# A nanobody against a bacterial HEPN domain-containing protein

Target sequence: MNEQLQKYARDTLKVGLAKLPEGHQMIFKRMYSHNNLELPMNDVVDSIECEKLDWAMEQVQRSLGKLR

Starting nanobody, numbered sequentially along the chain: EVQLVESGGGLVQPGGSLRLSCAASGRNITILNSAWFRQAPGQEREFVAGIFFADDYELYADSVRGRFTNSRDNSKNTLYLQMNSLRAEDTAVYYCAAFIRTYGPGGSYSTSRYYWGQGTLVTVSS

The two are predicted to dock like this:
Amino acid sequence: MNEQLQKYARDTLKVGLAKLPEGHQMIFKRMYSHNNLELPMNDVVDSIECEKLDWAMEQVQRSLGKLR
Amino acid sequence: EVQLVESGGGLVQPGGSLRLSCAASGRNITILNSAWFRQAPGQEREFVAGIFFADDYELYADSVRGRFTNSRDNSKNTLYLQMNSLRAEDTAVYYCAAFIRTYGPGGSYSTSRYYWGQGTLVTVSS
């Protein structure tokens, strides 16, 4: 995944996460913050390893589907 | 296997319009989101427009907002970018990318990843 596509994926994650209930957002943060829960969510998303972006995207997409 | 193929590029005068297409091929696929990127000569590839399929949420680069519109035709697994009021600075190779869920044999599991098209050239010149 090249850098521009990674940026789009991270931007999409940030938008999708903001639509989820706060509890779901906190669960996501616990999964990806490397135990640094003080980080803003946007920084947490920016810190996700490239090879995990597809899985993170799928998790957010599935969570959004369940709310609808 | 999944492939993305862009088409619809060409030569157009300033102020003109073009509609780009991005056709996704493959069996048992679901498009989850998509984006258009462009690359002008000597520049880095830049984001243009995107759509998040779950709620049709749209994203646009500031330079194209109000002029470009995303759309899709689910019956053809095809994504479109309607480009209006074209300017010389819109000249670039346009690429589509799509996040696509595919199902394994038997359909009991799936994988999702981005796929990248090969590009279509848009030239805006008098």

Every structure and outcome here comes from a prediction model, with no binding measurements behind it.

## CDR2 and the target's V15 and K19

When D55I and Y57R go into the binder together, predicted affinity falls. In the parent sequence, here the starting nanobody, Y57 rests against target V15 and K19, while D55 only grazes target R68. The mutant cannot be placed reliably on the target, and the effects of the two mutations cannot be separated. Neither is kept.

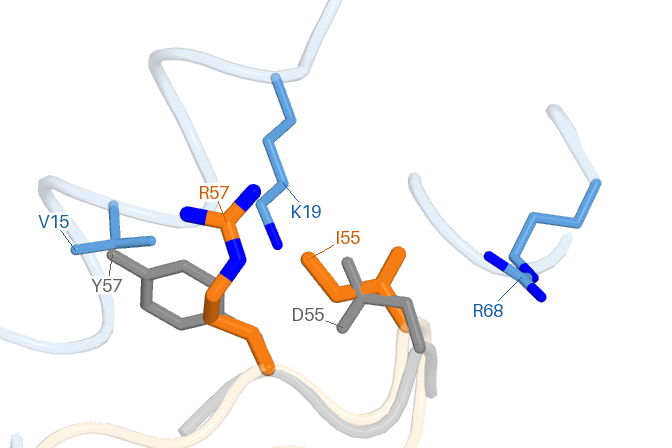
Y57R and D55I, laid onto the parent's pose near target V15, K19 and R68, with old side chains gray, new ones orange and target residues blue. Throughout, dashed lines are the polar contacts of just the one model drawn; the discussion ignores those that don't recur across predictions.

## CDR3 and the target's helices

S110Y in CDR3 is predicted to be an affinity-neutral change. The serine donates or accepts a hydrogen bond with target R62, whereas the tyrosine merely brushes target E58. Binder Y114 gains packing against target D54, which may offset the lost bond. The parent sequence stands.

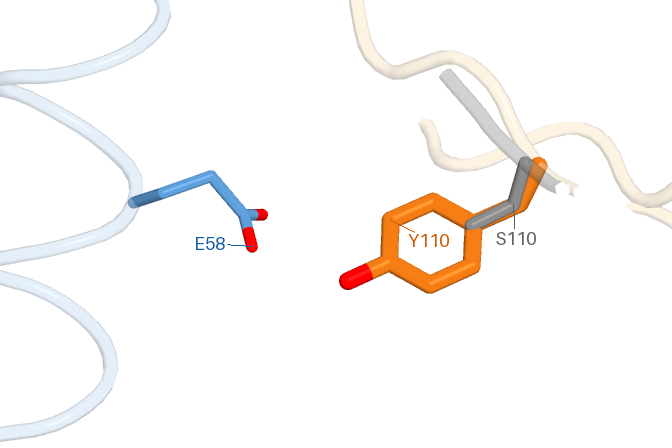
S110Y near target E58, with the old binder laid onto the new pose.

The combination of L32E, F99W and Y114M weakens predicted binding. All three replace side chains that pack against the target: L32 in CDR1 against Q61, and F99 and Y114 in CDR3 against D54/M57 and L5/Y8, respectively. Adding charge, enlarging a ring or removing one could each spoil that fit, but the mutant has no dependable pose to show which matters. It is discarded.

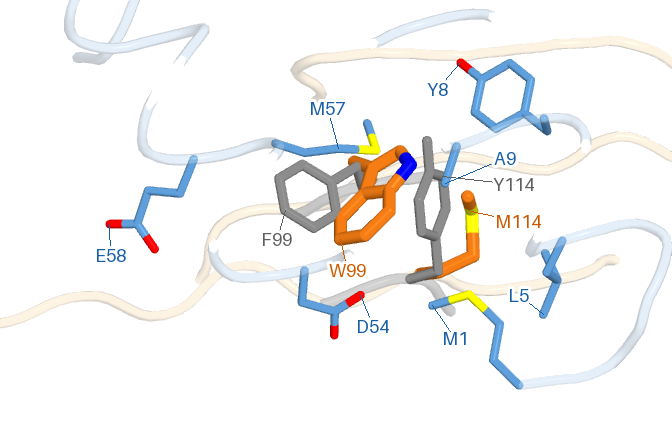
Y114M and F99W with target M1, L5, Y8, A9, D54, M57 and E58.

## CDR2 and the surface from T12 to L64

When D55I, E58R and G104S are modeled in the binder, the complex is stabilized. Where D55 hardly reached the target, I55 packs against target K19 and L64, and binder N33 gains a hydrogen bond to target Y8. Binder positions 58 and 104 make no lasting contact before or after. Isoleucine plausibly suits a patch formed by a leucine and the hydrocarbon stem of a lysine, though its contribution is not isolated. All three mutations enter the parent sequence.

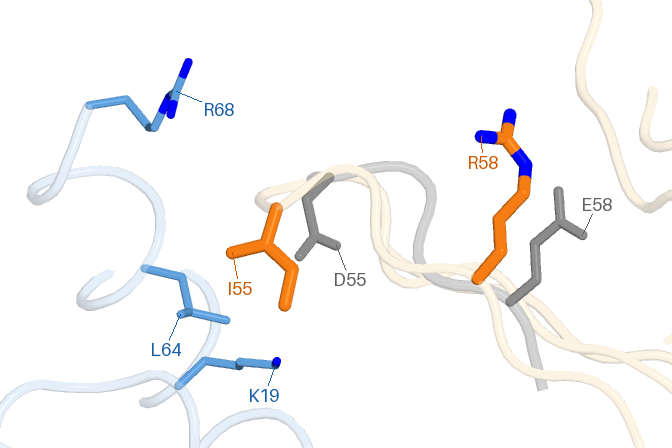
D55I and E58R with target K19, L64 and R68.

With Y57R alone added to this parent, predicted affinity drops sharply. The tyrosine lay against target V15 and K19, and without it the model finds no convincing arrangement of the complex. This parent may depend on the ring's packing to hold CDR2 in place, so Y57 stays.

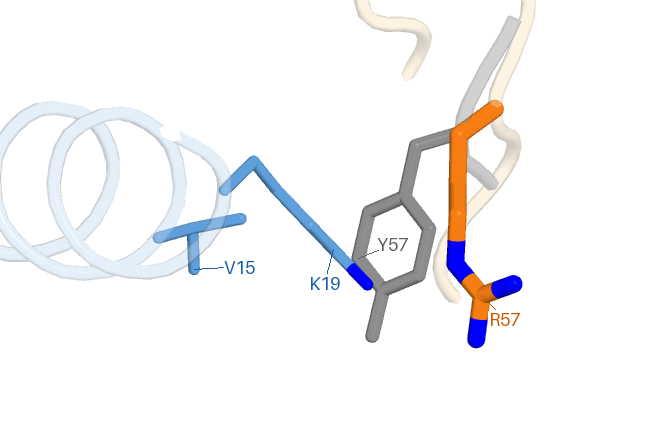
Y57R laid onto the parent's pose beside target V15 and K19.

F52T with Y115W is predicted to be a strongly affinity-reducing change. F52 in CDR2 spreads across target T12, G16, M57, Q61 and L64, while Y115 in CDR3 just skims target L5. The mutant's position on the target is uncertain. Threonine may be too short to span that surface, but the tryptophan could also be responsible, and both are dropped.

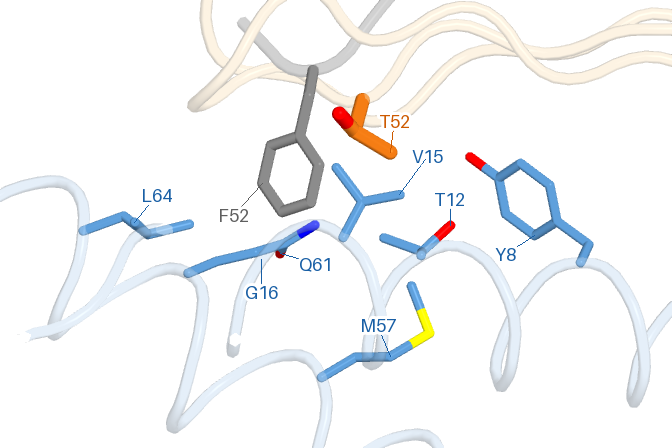
F52T among target Y8, T12, V15, G16, M57, Q61 and L64.

Y57N greatly weakens predicted binding, again leaving no trustworthy pose. A short, polar asparagine is unlikely to cover target V15 and K19 as the ring does. Its agreement with the arginine result suggests that this parent relies on the tyrosine, which is retained.

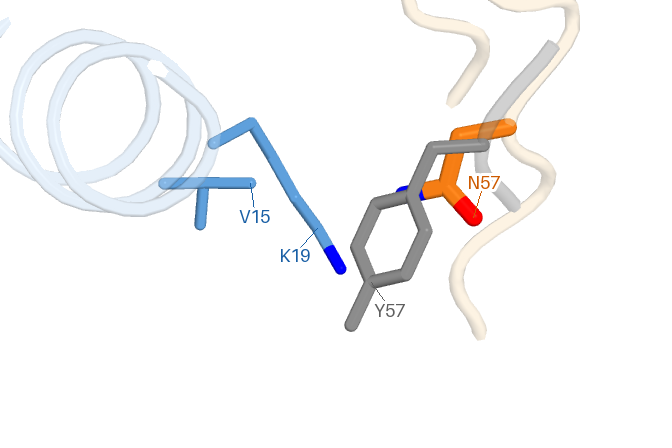
Y57N laid onto the parent's pose beside target V15 and K19.

When F52Q and S110Y are modeled together, the complex becomes more stable. Q52 trades the phenylalanine's broad packing for hydrogen bonds to target Q61 and the backbone of target T12, against which it still packs. Y110 lies on target E58 and hydrogen-bonds to both E58 and R62, where the serine now scarcely reached R62. These gains apparently outweigh the loss of the bond from binder N33 to target Y8 and of packing by binder R45 on target Q4 and binder Y114 on target Y8.

S110Y alone was neutral in the starting nanobody, but that different setting does not establish Q52 as the cause. Both mutations join the parent sequence.

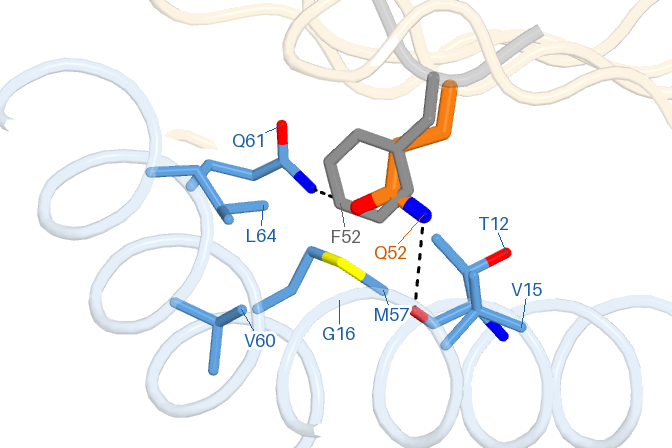
F52Q among target T12, V15, G16, M57, V60, Q61 and L64.

## CDR3 beside the target's D54 and E58

Putting Y57N and S112R into the binder makes predicted affinity fall steeply. In the parent, Y57 packs against target V15, and S112 in CDR3 sits against target E58 and hydrogen-bonds to it. No reliable complex emerges for the mutant. Arginine complements glutamate in charge, yet may be too large for the serine's place. Since Y57N was already damaging alone in the previous parent, the cost of S112R is unknown. Neither is kept.

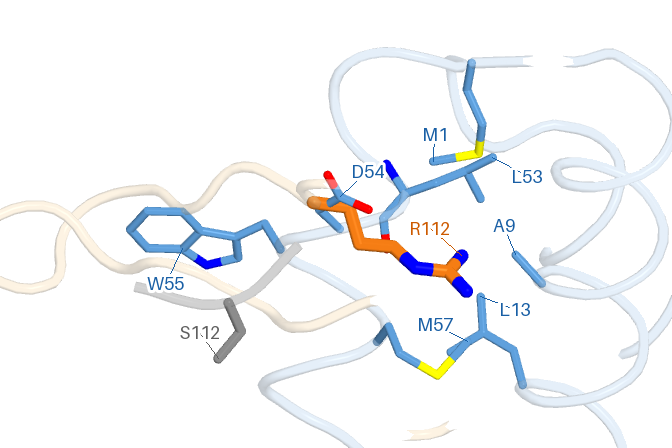
S112R laid onto the parent's pose with target M1, A9, L13, L53, D54, W55 and M57.

R113I in CDR3 is also computed to be a strongly affinity-reducing change. The arginine only grazes target D54; the isoleucine packs against it, while binder Y114 loses its contact with target A9. One possible reason is that a positive charge suits this acidic neighborhood better than a hydrocarbon does, even without a salt bridge. R113 stays.

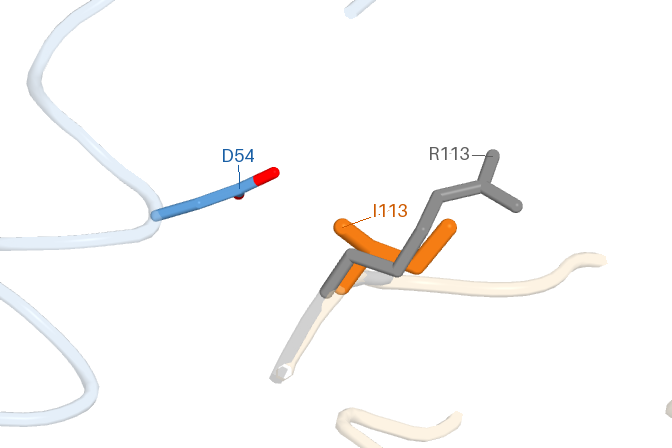
R113I beside target D54.

## The loops around the target's Y8

S34A in CDR1 strengthens predicted binding. Serine and alanine make the same hydrogen bond to target Y8, because it uses the binder's backbone. The contacts therefore do not explain the gain, although shedding a hydroxyl with no partner on the target could help. A34 is carried forward.

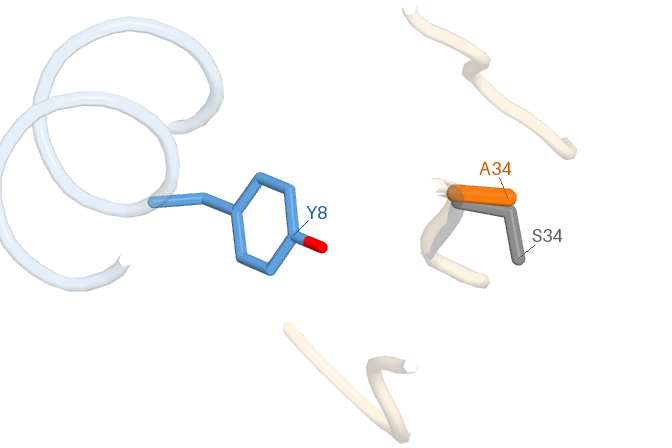
S34A beside target Y8.

When Q52R, R58K and Y109S are modeled in the binder, the complex is greatly destabilized and its geometry becomes uncertain. Q52 hydrogen-bonds to target Q61 in the parent, whereas R58 and Y109 have no persistent target contact. A longer, charged residue at 52 is the natural suspect, but the other two could affect loop shape. The parent sequence is unchanged.

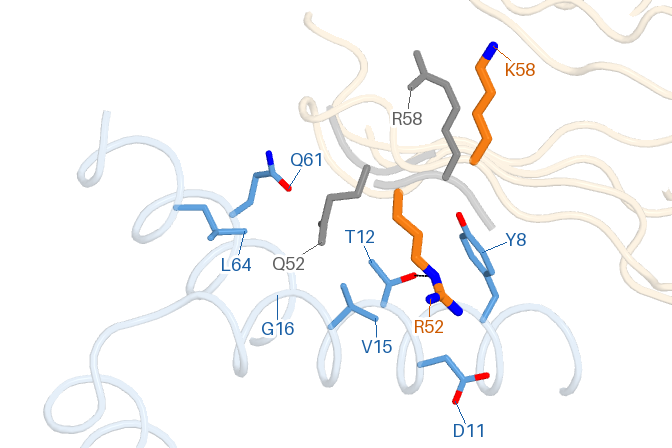
Q52R and R58K with target Y8, D11, T12, V15, G16, Q61 and L64.

With Y114F in CDR3, predicted affinity falls a long way. The phenylalanine keeps the tyrosine's packing against target L5, Y8, A9 and M57 and adds target M1. Binder N33 also gains a hydrogen bond to target Y8 and packing against target M57. These contacts do not account for the loss, which suggests some unseen role for the hydroxyl. Y114 is retained.

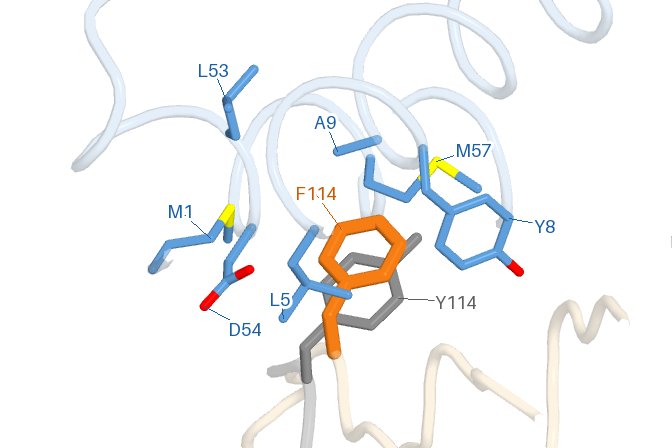
Y114F among target M1, L5, Y8, A9, L53, D54 and M57.

## CDR1 and CDR2 near the target's D11 and T12

Y57R, tried in the current parent, is predicted to be an affinity-enhancing change. The arginine preserves the tyrosine's packing against target V15 and adds a salt bridge to target D11. Binder Q52 switches its hydrogen bond from target Q61 to T12, and binder A97 comes to rest on target L5. Binder F37 and F99 lose their packing against target Y8 and Q61, respectively.

The same mutation was very costly before F52Q, S110Y and S34A were present. Those changes may allow a seating in which arginine reaches D11. R57 enters the parent sequence.

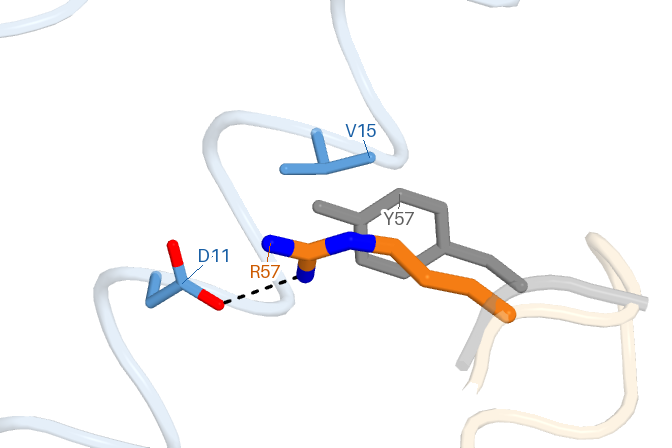
Y57R with target D11 and V15.

N33K in CDR1 severely weakens predicted binding. The asparagine lies in light contact with target Y8, T12, M57 and Q61, and the lysine mutant has no well-defined placement. A long, charged side chain probably fits poorly among these uncharged neighbors. N33 stays.

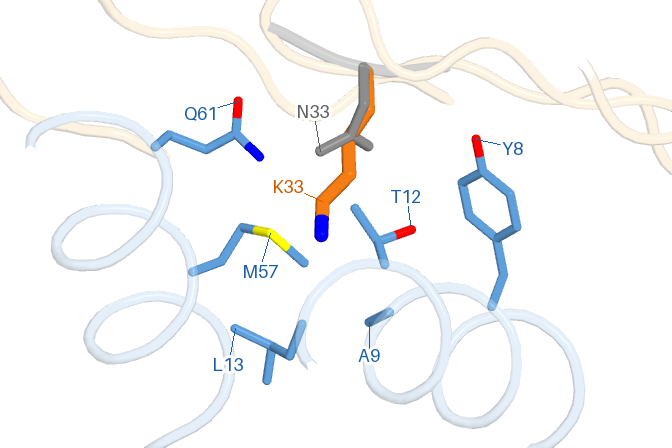
N33K laid onto the parent's pose with target Y8, A9, T12, L13, M57 and Q61.

When F53I and R57N are modeled in CDR2, the complex is destabilized. Position 53 has no stable target contact with either side chain. N57 gives up the salt bridge to target D11 and only brushes target V15, and binder A97 leaves target L5. The lost charge and reach at 57 are the likelier cause, though F53I is not tested alone. Both are rejected.

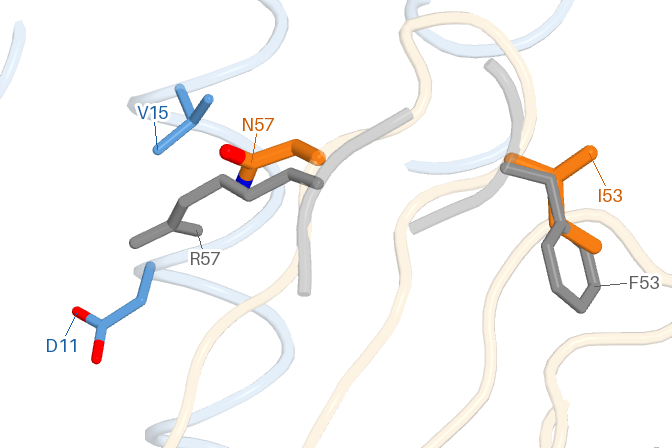
R57N and F53I with target D11 and V15.

## The complete interface

The best design carries S34A, F52Q, D55I, Y57R, E58R, G104S and S110Y. It is predicted to bind far better than the starting nanobody, with a confidently modeled interface.

Final sequence: EVQLVESGGGLVQPGGSLRLSCAASGRNITILNAAWFRQAPGQEREFVAGIQFAIDRRLYADSVRGRFTNSRDNSKNTLYLQMNSLRAEDTAVYYCAAFIRTYSPGGSYYTSRYYWGQGTLVTVSS

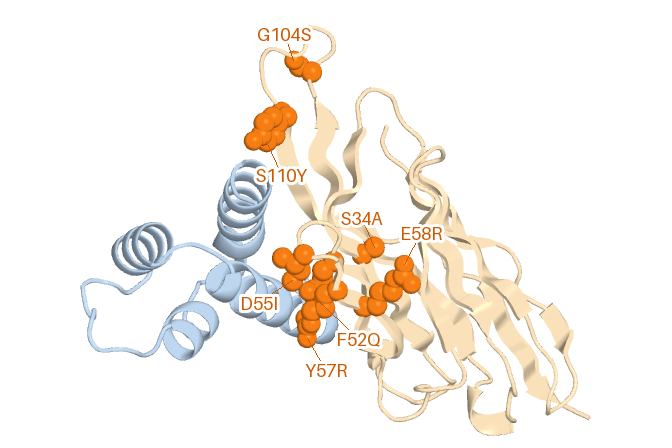
The final complex, with the target pale blue, the binder pale orange and side chains that differ from the start as orange spheres.

The predictions favor a largely nonpolar core around target L5 and Y8. Binder A35 and F47 pack against Y8, and the backbones of A34 and I51 hydrogen-bond to it. Binder F37, A97, Y114 and W116 cover L5, while F99 and Y114 meet target M57. Tyrosine is strongly preferred to phenylalanine at 114.

In CDR2, they favor a hydrogen-bonding glutamine at 52 against target T12 and a hydrophobic residue at 55 against target V15, K19 and L64. Position 57 does best with a side chain large enough to pack against target V15: tyrosine in the earlier parents, or arginine once it can pair with target D11. In CDR3, target E58 calls for polar partners, supplied by a salt bridge from R101 and hydrogen bonds from S112 and Y110, the last also reaching target R62.

The predictions argue against lysine at binder position 33, asparagine at 57, isoleucine at 113 and, less certainly, threonine or arginine at 52. They also caution against judging a mutation by added contacts alone, or assuming that its effect carries over from one parent sequence to another.